# Mutating a nanobody against the restriction enzyme MthTI

The nanobody covers a surface of the type II restriction enzyme MthTI, from Methanothermobacter thermautotrophicus, made of two neighboring parts. One is a set of strands with acidic side chains and accessible backbone groups, and the other is a partly hydrophobic loop leading into a helix.

Target sequence: MSNLLQAIMNIKSIQERNLGSYKGVQDSKNRMNQMGVTLEVFLKDAFCNTFDIENKDLVYSEYFSYLGNQNNPPDMILKGGDAVEVKKITGIKTSIQLNSSYPKSKLFVSDSRITEACKNCEDWEVKDIIYAIGTIPNRVLKLMFFVYGDCYAASPSIYQRIVEEVKGGLHSTGLEFSETNELGRINRVDPLGITDLRVRGMWIIKHPIKVFKNIIPPESIKNNNFNLIALMKAEKYKQFPKKDRKRIEAEDNIEVTDVKIKDPDNPAKLLDSVLVRYDEI

Starting nanobody: EVQLVESGGGVVQPGGSLRLSCAASGFTFKSYWMSWVRQAPGKGPEWVSRISGKGSYTYYADSVKGRFTISRDNSKNTLYLQMNSLRPEDTALYYCAKWIYGDKFDQWSSQGTLVTVSS

Modelled complex:
Amino acid sequence: MSNLLQAIMNIKSIQERNLGSYKGVQDSKNRMNQMGVTLEVFLKDAFCNTFDIENKDLVYSEYFSYLGNQNNPPDMILKGGDAVEVKKITGIKTSIQLNSSYPKSKLFVSDSRITEACKNCEDWEVKDIIYAIGTIPNRVLKLMFFVYGDCYAASPSIYQRIVEEVKGGLHSTGLEFSETNELGRINRVDPLGITDLRVRGMWIIKHPIKVFKNIIPPESIKNNNFNLIALMKAEKYKQFPKKDRKRIEAEDNIEVTDVKIKDPDNPAKLLDSVLVRYDEI
Amino acid sequence: EVQLVESGGGVVQPGGSLRLSCAASGFTFKSYWMSWVRQAPGKGPEWVSRISGKGSYTYYADSVKGRFTISRDNSKNTLYLQMNSLRPEDTALYYCAKWIYGDKFDQWSSQGTLVTVSS
Repeated sequence: MSNLLQAIMNIKSIQERNLGSYKGVQDSKNRMNQMGVTLEVFLKDAFCNTFDIENKDLVYSEYFSYLGNQNNPPDMILKGGDAVEVKKITGIKTSIQLNSSYPKSKLFVSDSRITEACKNCEDWEVKDIIYAIGTIPNRVLKLMFFVYGDCYAASPSIYQRIVEEVKGGLHSTGLEFSETNELGRINRVDPLGITDLRVRGMWIIKHPIKVFKNIIPPESIKNNNFNLIALMKAEKYKQFPKKDRKRIEAEDNIEVTDVKIKDPDNPAKLLDSVLVRYDEI
Repeated sequence: EVQLVESGGGVVQPGGSLRLSCAASGFTFKSYWMSWVRQAPGKGPEWVSRISGKGSYTYYADSVKGRFTISRDNSKNTLYLQMNSLRPEDTALYYCAKWIYGDKFDQWSSQGTLVTVSS
């Protein structure tokens, strides 16, 4: 059974062999498509320690209860463990696009955007979700940021209130709306009746480097060859197997630090958290 | 309760050296990044240096790079700052801090140790 601490140690191991190069794609394609596919495969290999294995699908089936598609969250679920959502971005100043799904503090089996296969992959009702955010300027993975949803996203009711207010505003326009899971849809708006307008919430969220700048000294990011950062609540860290916690705490060049973060639901409150770092200088 | 006690300050001529120490207690020292902060007369606090929990990573303000060296001994729960090639502008009250949040330090010693660089 794999977990984030094991994945971090596996990434350290492969990075020490590969000097920051990303691997996992044999065929050359345009940079954006190649890097997107490559990041997801890289992360699967990180959880499974399969960077050097040719028949990966057999190992993946042992470690994952669900592997997703590009249209539905999450991208993967570890057997008996966390959900993972993968995001690729070219820089730390660029906001992360979440499309029509507001960010999730936790993943619920009742969420409308997950597939039936995902709902039925295990017997579950709620899971922790990891946002695995790879920053890949010029086709090189420079920063791998793992952040748990409950460190980063607010509770669903905060986003749902905004959705309901926006829907209410749209309906007050007097336009004829169709039933939809989107914020709104207006069909056949042109004289020929061949144009539809879709009104979608395109949720974006700031890069976690920007959000957590108070616990990530700017000098610790500048000029590094590769940074790996993971952020979780202290209670989550303590839930990992003691063996894995002891291993990662003993690893050369991995730093496990007790920190505090603002509560996403109330920034006047601070949450006890753990920051894990592996930096190649 | 967190306690941080600095020592090693004194009066030194320009170009001289001093080694500051910070004895820490009341928390798991190795689990926290530690910092040195200084406050010159009439000025606000200025971050000087930071070191990670195991000491894997060290960082310095531009004004002290190449002259100051931060270190720690986790077996003695002690933080150090070796200050070489001291200049009059290094004159300040020096504090160690347990770093866990923000540019402002959560656990700041109330005493500090005074360093005076004058001819």

Numbering is sequential along each chain and follows no antibody scheme. The structures and their effects on binding are a prediction model's presumably sensible estimates, and none has been measured.

In the starting model, the binder's CDR1 meets target D258 through S31 and Y32, while its W33 bridges target P217 and T257. CDR2 gathers around target E255, and binder R50 forms a salt bridge with target E219. CDR3 residues W99 to G102 reach both the target loop at N214 to P217 and the strand around K260. Each variant is built on and compared with the template, the best design so far.

## 1. K30S

With K30S, predicted binding is weaker. Neither lysine nor serine holds a steady contact with the target from this CDR1 position.

Elsewhere, binder W33 and Y57 gain contacts with target R277, and binder Y59 gains a hydrogen bond to target N224, but the backbone hydrogen bond between binder G102 and target N214 disappears. A small, unfavorable shift in the pose may be responsible. The starting nanobody remains the template.

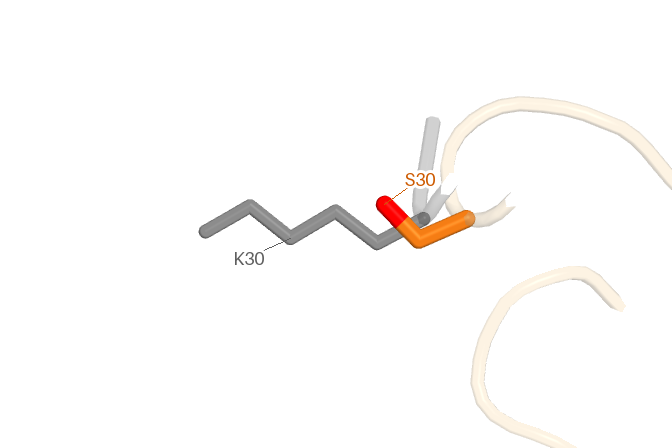
K30S is shown with the old side chain in gray and the new one in orange; target residues, blue in the close-ups, are too distant to appear here. Dashes in these pictures mark polar contacts in a single prediction; the text counts only contacts that most of the models share.

## 2. I100F and F105L

The CDR3 pair I100F and F105L leaves predicted binding about the same. Like isoleucine, F100 rests against target K260 and shares a backbone hydrogen bond with it, an interaction that needs no particular side chain.

Binder L105 just grazes target L270, whereas F105 has no steady contact. Binder W33 gains packing with target R277, while binder R50 and Y101 lose theirs with target P217 and L270, respectively. Neither mutation is kept.

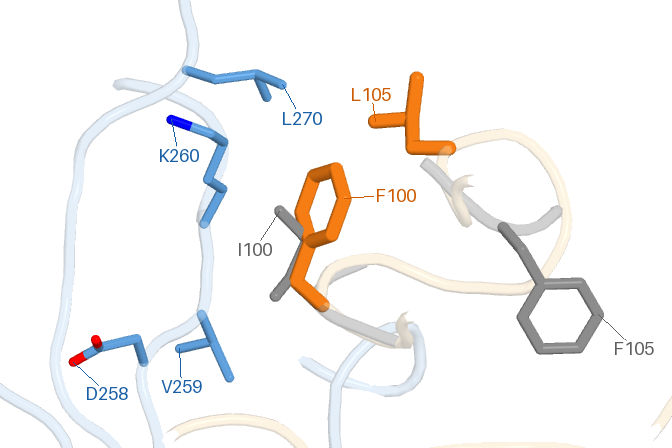
I100F and F105L are shown with target D258, V259, K260 and L270.

## 3. W99T

The calculation strongly disfavors W99T. In the template, this CDR3 tryptophan lies against target I215 and P217, a nonpolar patch well suited to a broad ring.

With threonine, the model cannot place the binder reliably, so there are no new contacts to read. The small polar side chain probably leaves the patch uncovered. W99 stays.

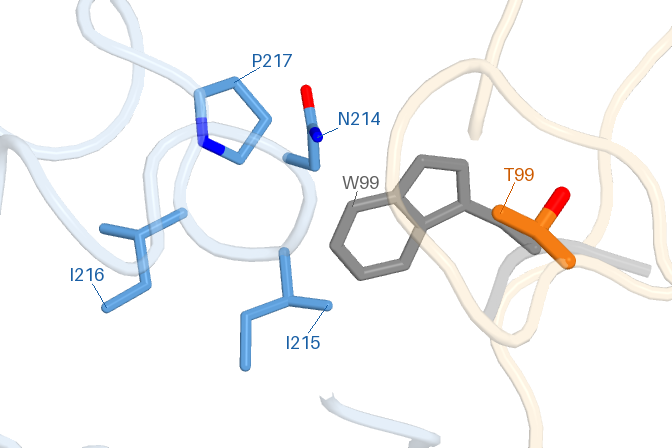
W99T is shown beside target N214, I215, I216 and P217.

## 4. F105M and W108S

Combining F105M and W108S makes no appreciable difference to predicted binding. Binder position 105 lies late in CDR3 and 108 begins the following framework, and neither engages the target steadily before or after.

Binder W33, S56 and Y59 pick up contacts with target R277, D252 and D279, respectively, while binder Y101 loses its packing with target L270. These rearrangements bring no net benefit, and the template is unchanged.

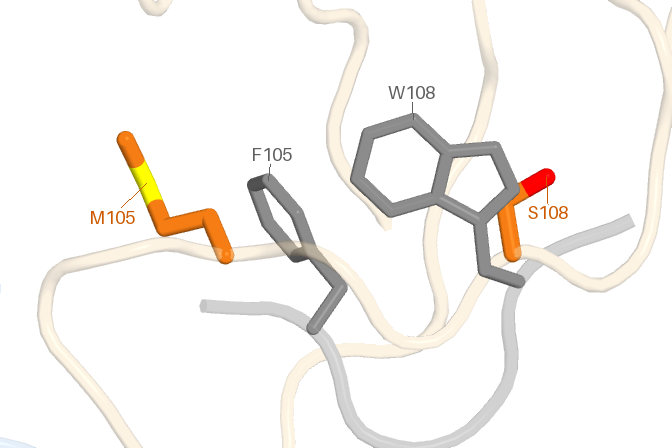
F105M and W108S are shown with no target residue near enough to draw.

## 5. K98R

K98R is slightly favored by the calculation. The mutation preserves the positive charge at the base of CDR3, where neither side chain has a lasting contact with the target.

Arginine might support the loop from within the nanobody, but the contacts do not explain this small gain. K98R enters the template.

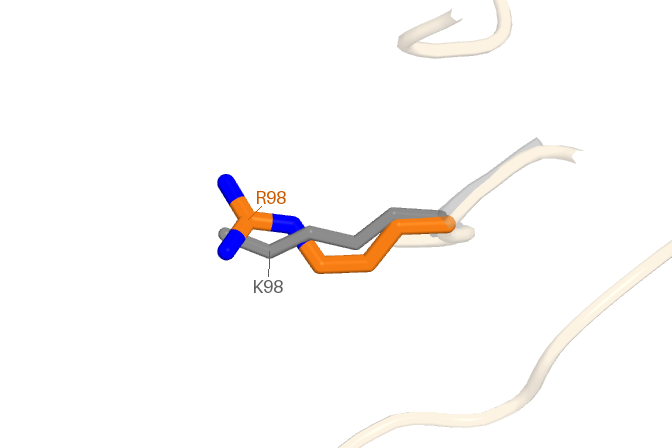
K98R is shown without target residues, none being close by.

## 6. R50I and Y59T

Predicted binding is much weaker with R50I and Y59T. These binder positions flank the CDR2 loop. In the template, R50 lies against target P217, and Y59 covers target E219 and S220 at the start of the helix.

The variant has no dependable pose. Both replacements are shorter and branched, and one removes a positive charge near an acidic residue, so lost reach and lost attraction are plausible causes. Their separate effects are unknown, and both are discarded.

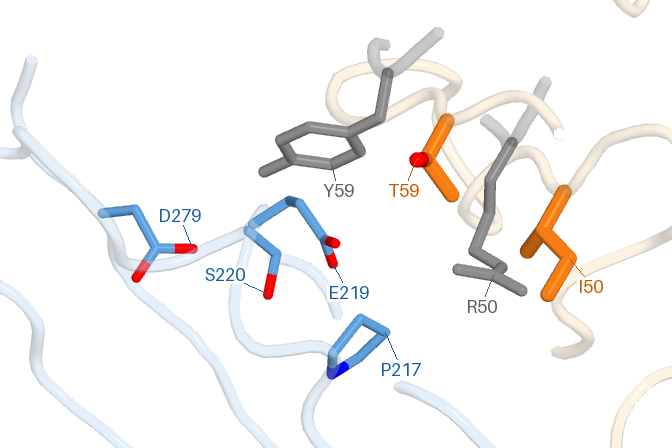
R50I and Y59T are shown with target P217, E219, S220 and D279.

## 7. F105L and W108S

Together, F105L and W108S make predicted binding much stronger. Neither binder position has a steady target contact in either design, so the interface offers no direct explanation.

Each mutation appears in an earlier neutral pair, F105L in variant 2 and W108S in variant 4, both without K98R. The gain may therefore depend on the combination, perhaps through the way CDR3 sits against the framework. Both mutations join K98R in the template.

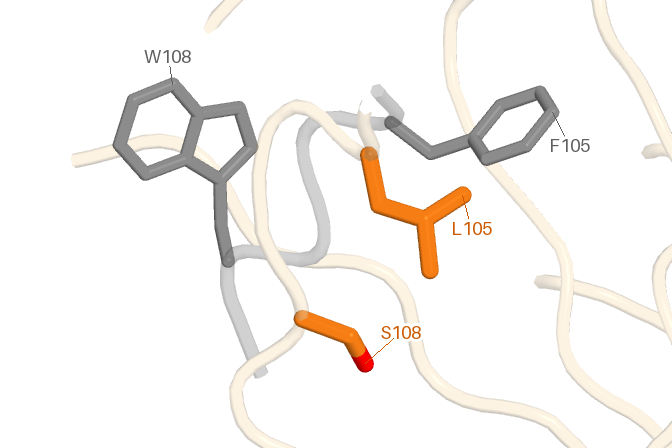
F105L and W108S are shown with no target residue within drawing range.

## 8. I100F, K104T and L105F

The calculation is essentially indifferent to I100F, K104T and L105F in combination. Binder I100 now touches target V259 as well as K260. Phenylalanine keeps the packing and backbone hydrogen bond with K260 but gives up V259.

Binder positions 104 and 105 remain without steady contacts. Restoring F105 carries no evident cost in this company, which suggests that leucine is not essential to the previous gain. The template stays as it is.

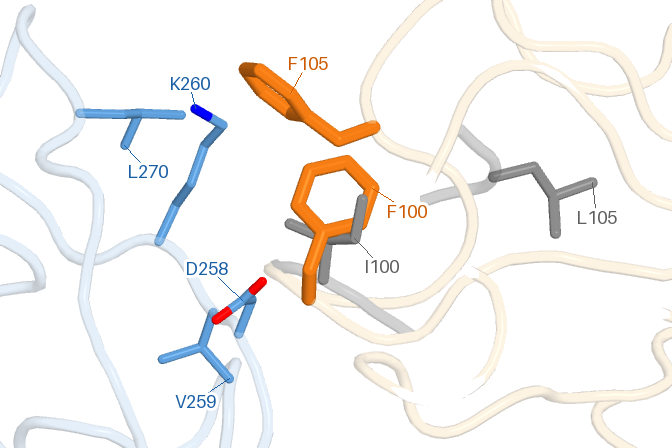
I100F and L105F are shown near target D258, V259, K260 and L270.

## 9. G102N

G102N makes predicted binding far weaker. The glycine in CDR3 forms a backbone-to-backbone hydrogen bond with target N214, whereas asparagine loses that bond and only brushes the residue.

New packing of binder W33 with target S220, and of binder W99 with target I216, does not compensate. Glycine may allow a close approach or a backbone turn that asparagine disturbs. G102 is retained.

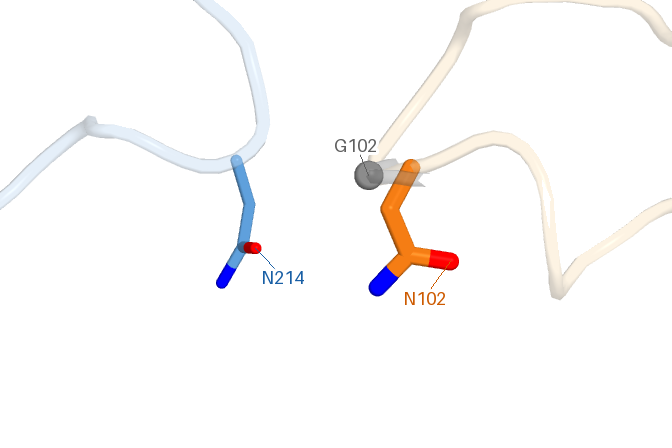
G102N is shown next to target N214.

## 10. K30S, S31K, K104T and L105F

With K30S, S31K, K104T and L105F, predicted binding is stronger. Binder K31 preserves the backbone hydrogen bond that serine makes with target D258 and adds packing against it. A long, positive side chain suits this acidic neighbor, although no salt bridge is seen. The other mutated positions have no steady contacts before or after.

K30S alone is disfavored in variant 1, and K104T and L105F belong to the neutral variant 8. That makes S31K a plausible contributor, but no variant isolates it. All four mutations are carried forward, returning position 105 to its original phenylalanine.

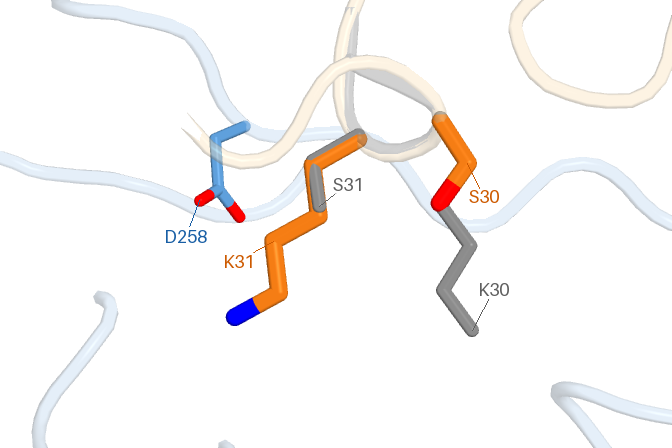
S31K and K30S are shown with target D258.

## 11. I100F

On its own, I100F leaves predicted binding practically unchanged. Phenylalanine again loses the contact with target V259 while keeping the packing and backbone hydrogen bond with target K260.

This suggests that the backbone pairing matters more here than the choice between these hydrophobic side chains. The template keeps I100.

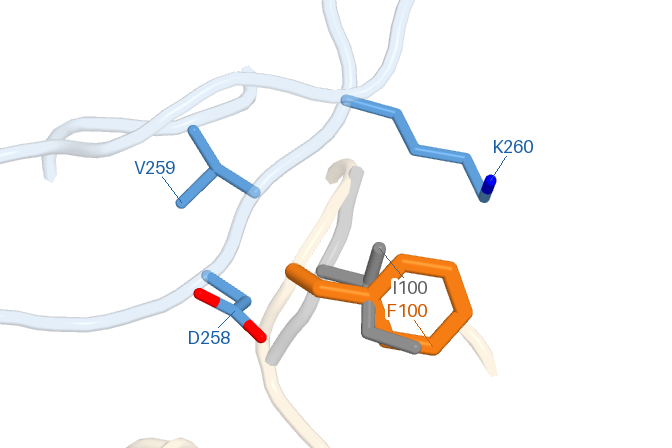
I100F is shown alongside target D258, V259 and K260.

## 12. Y57E

Y57E is heavily disfavored by the calculation. The CDR2 tyrosine hydrogen bonds to the backbone of target N253 and D279 and lies against target E255 and D279.

With glutamate, the model finds no trustworthy placement for the binder. The likely reasons are the loss of the ring and its hydroxyl, and the arrival of a negative charge beside acidic target residues. Y57 stays.

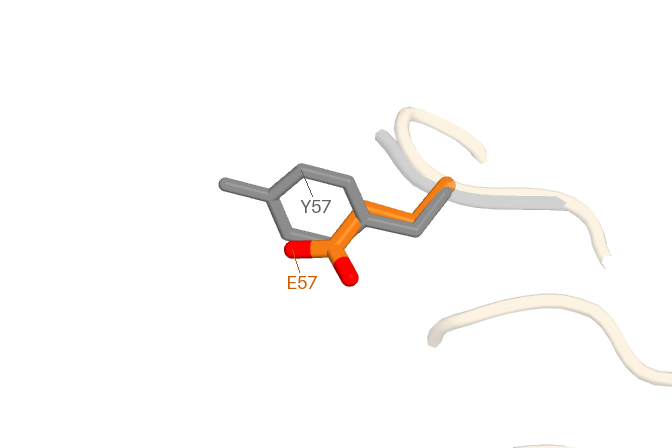
Y57E is shown with the old binder superimposed on the new pose, where no target residue is close enough to draw.

## 13. I100F and T104K

Predicted binding holds about level with I100F and T104K. As before, binder F100 maintains the interactions with target K260 and lacks the one with V259.

Binder position 104 has no persistent target contact as threonine or lysine. Since I100F alone is neutral on this template, the choice between those residues appears to matter little. Neither mutation is adopted.

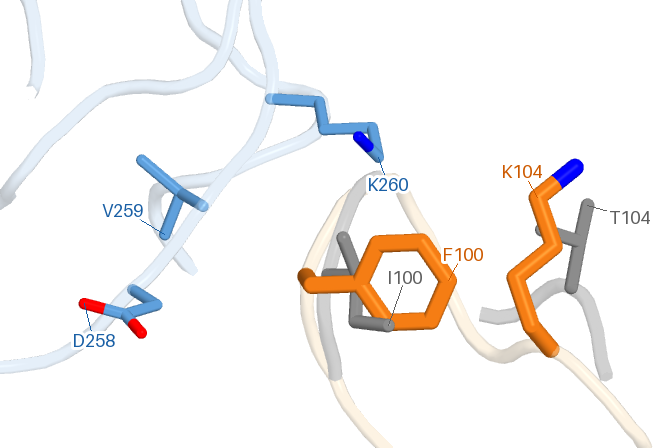
I100F and T104K are shown with target D258, V259 and K260.

## 14. Y32F, K54H and G55K

Y32F, K54H and G55K together give much weaker predicted binding. In the template, binder Y32 rests on target D258. Binder K54 hydrogen bonds to the backbone of target E249, E251 and I254 and lies along target E255, which also bonds to the backbone of binder K54 and G55.

The variant's pose is too uncertain to interpret. Histidine probably cannot match lysine's reach to those carbonyls, and replacing glycine may strain the CDR2 turn. Y32F removes only a hydroxyl, but the loss cannot be assigned to any single mutation. None is kept.

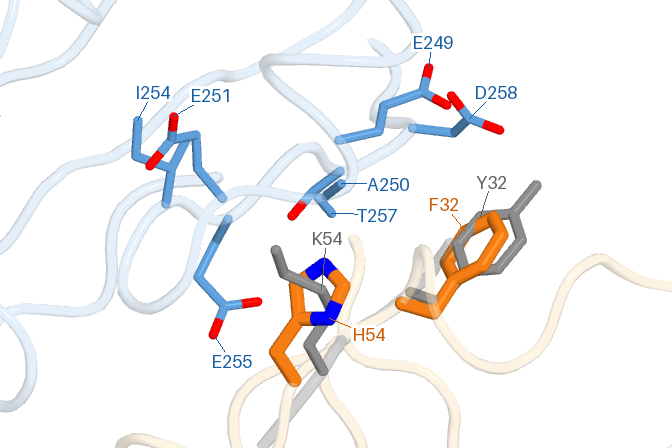
K54H and Y32F are shown with target E249, E251, I254, E255 and D258 among their neighbors.

## The final design and what the target wants

The best design is variant 10, which carries K30S, S31K, K98R, K104T and W108S relative to the start. Its predicted binding is much stronger than that of the starting nanobody, and its interface is modelled with confidence.

Final nanobody: EVQLVESGGGVVQPGGSLRLSCAASGFTFSKYWMSWVRQAPGKGPEWVSRISGKGSYTYYADSVKGRFTISRDNSKNTLYLQMNSLRPEDTALYYCARWIYGDTFDQSSSQGTLVTVSS

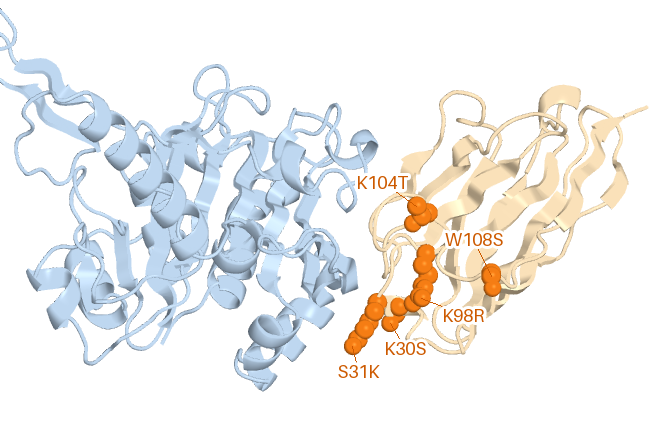
The final complex is shown with the target in pale blue, the binder in pale orange and the side chains that differ from the start as orange spheres.

On the target's loop and helix, the predictions favor large binder side chains: W99 and W33 over the nonpolar patch around target P217, W47 and Y59 against target E219, and a positive R50 to pair with that glutamate. In CDR3, they favor keeping Y101 and a glycine at 102, both hydrogen bonded to target N214.

Along the strands, they favor backbone pairing of binder position 31 with target D258 and of binder position 100 with target K260. Lysine fits at 31, and either isoleucine or phenylalanine serves at 100. Around target E255, the preferred CDR2 keeps its serines and glycines, a long positive K54 and an aromatic Y57.

The calculation argues against shrinking binder W99, shortening R50 and Y59 together, putting an acid at 57, exchanging G102 for asparagine, or combining Y32F, K54H and G55K. Its largest gain comes from mutating binder positions 105 and 108 together, so positions near the base of CDR3 are worth exploring in combination even when they have no steady contact with the target.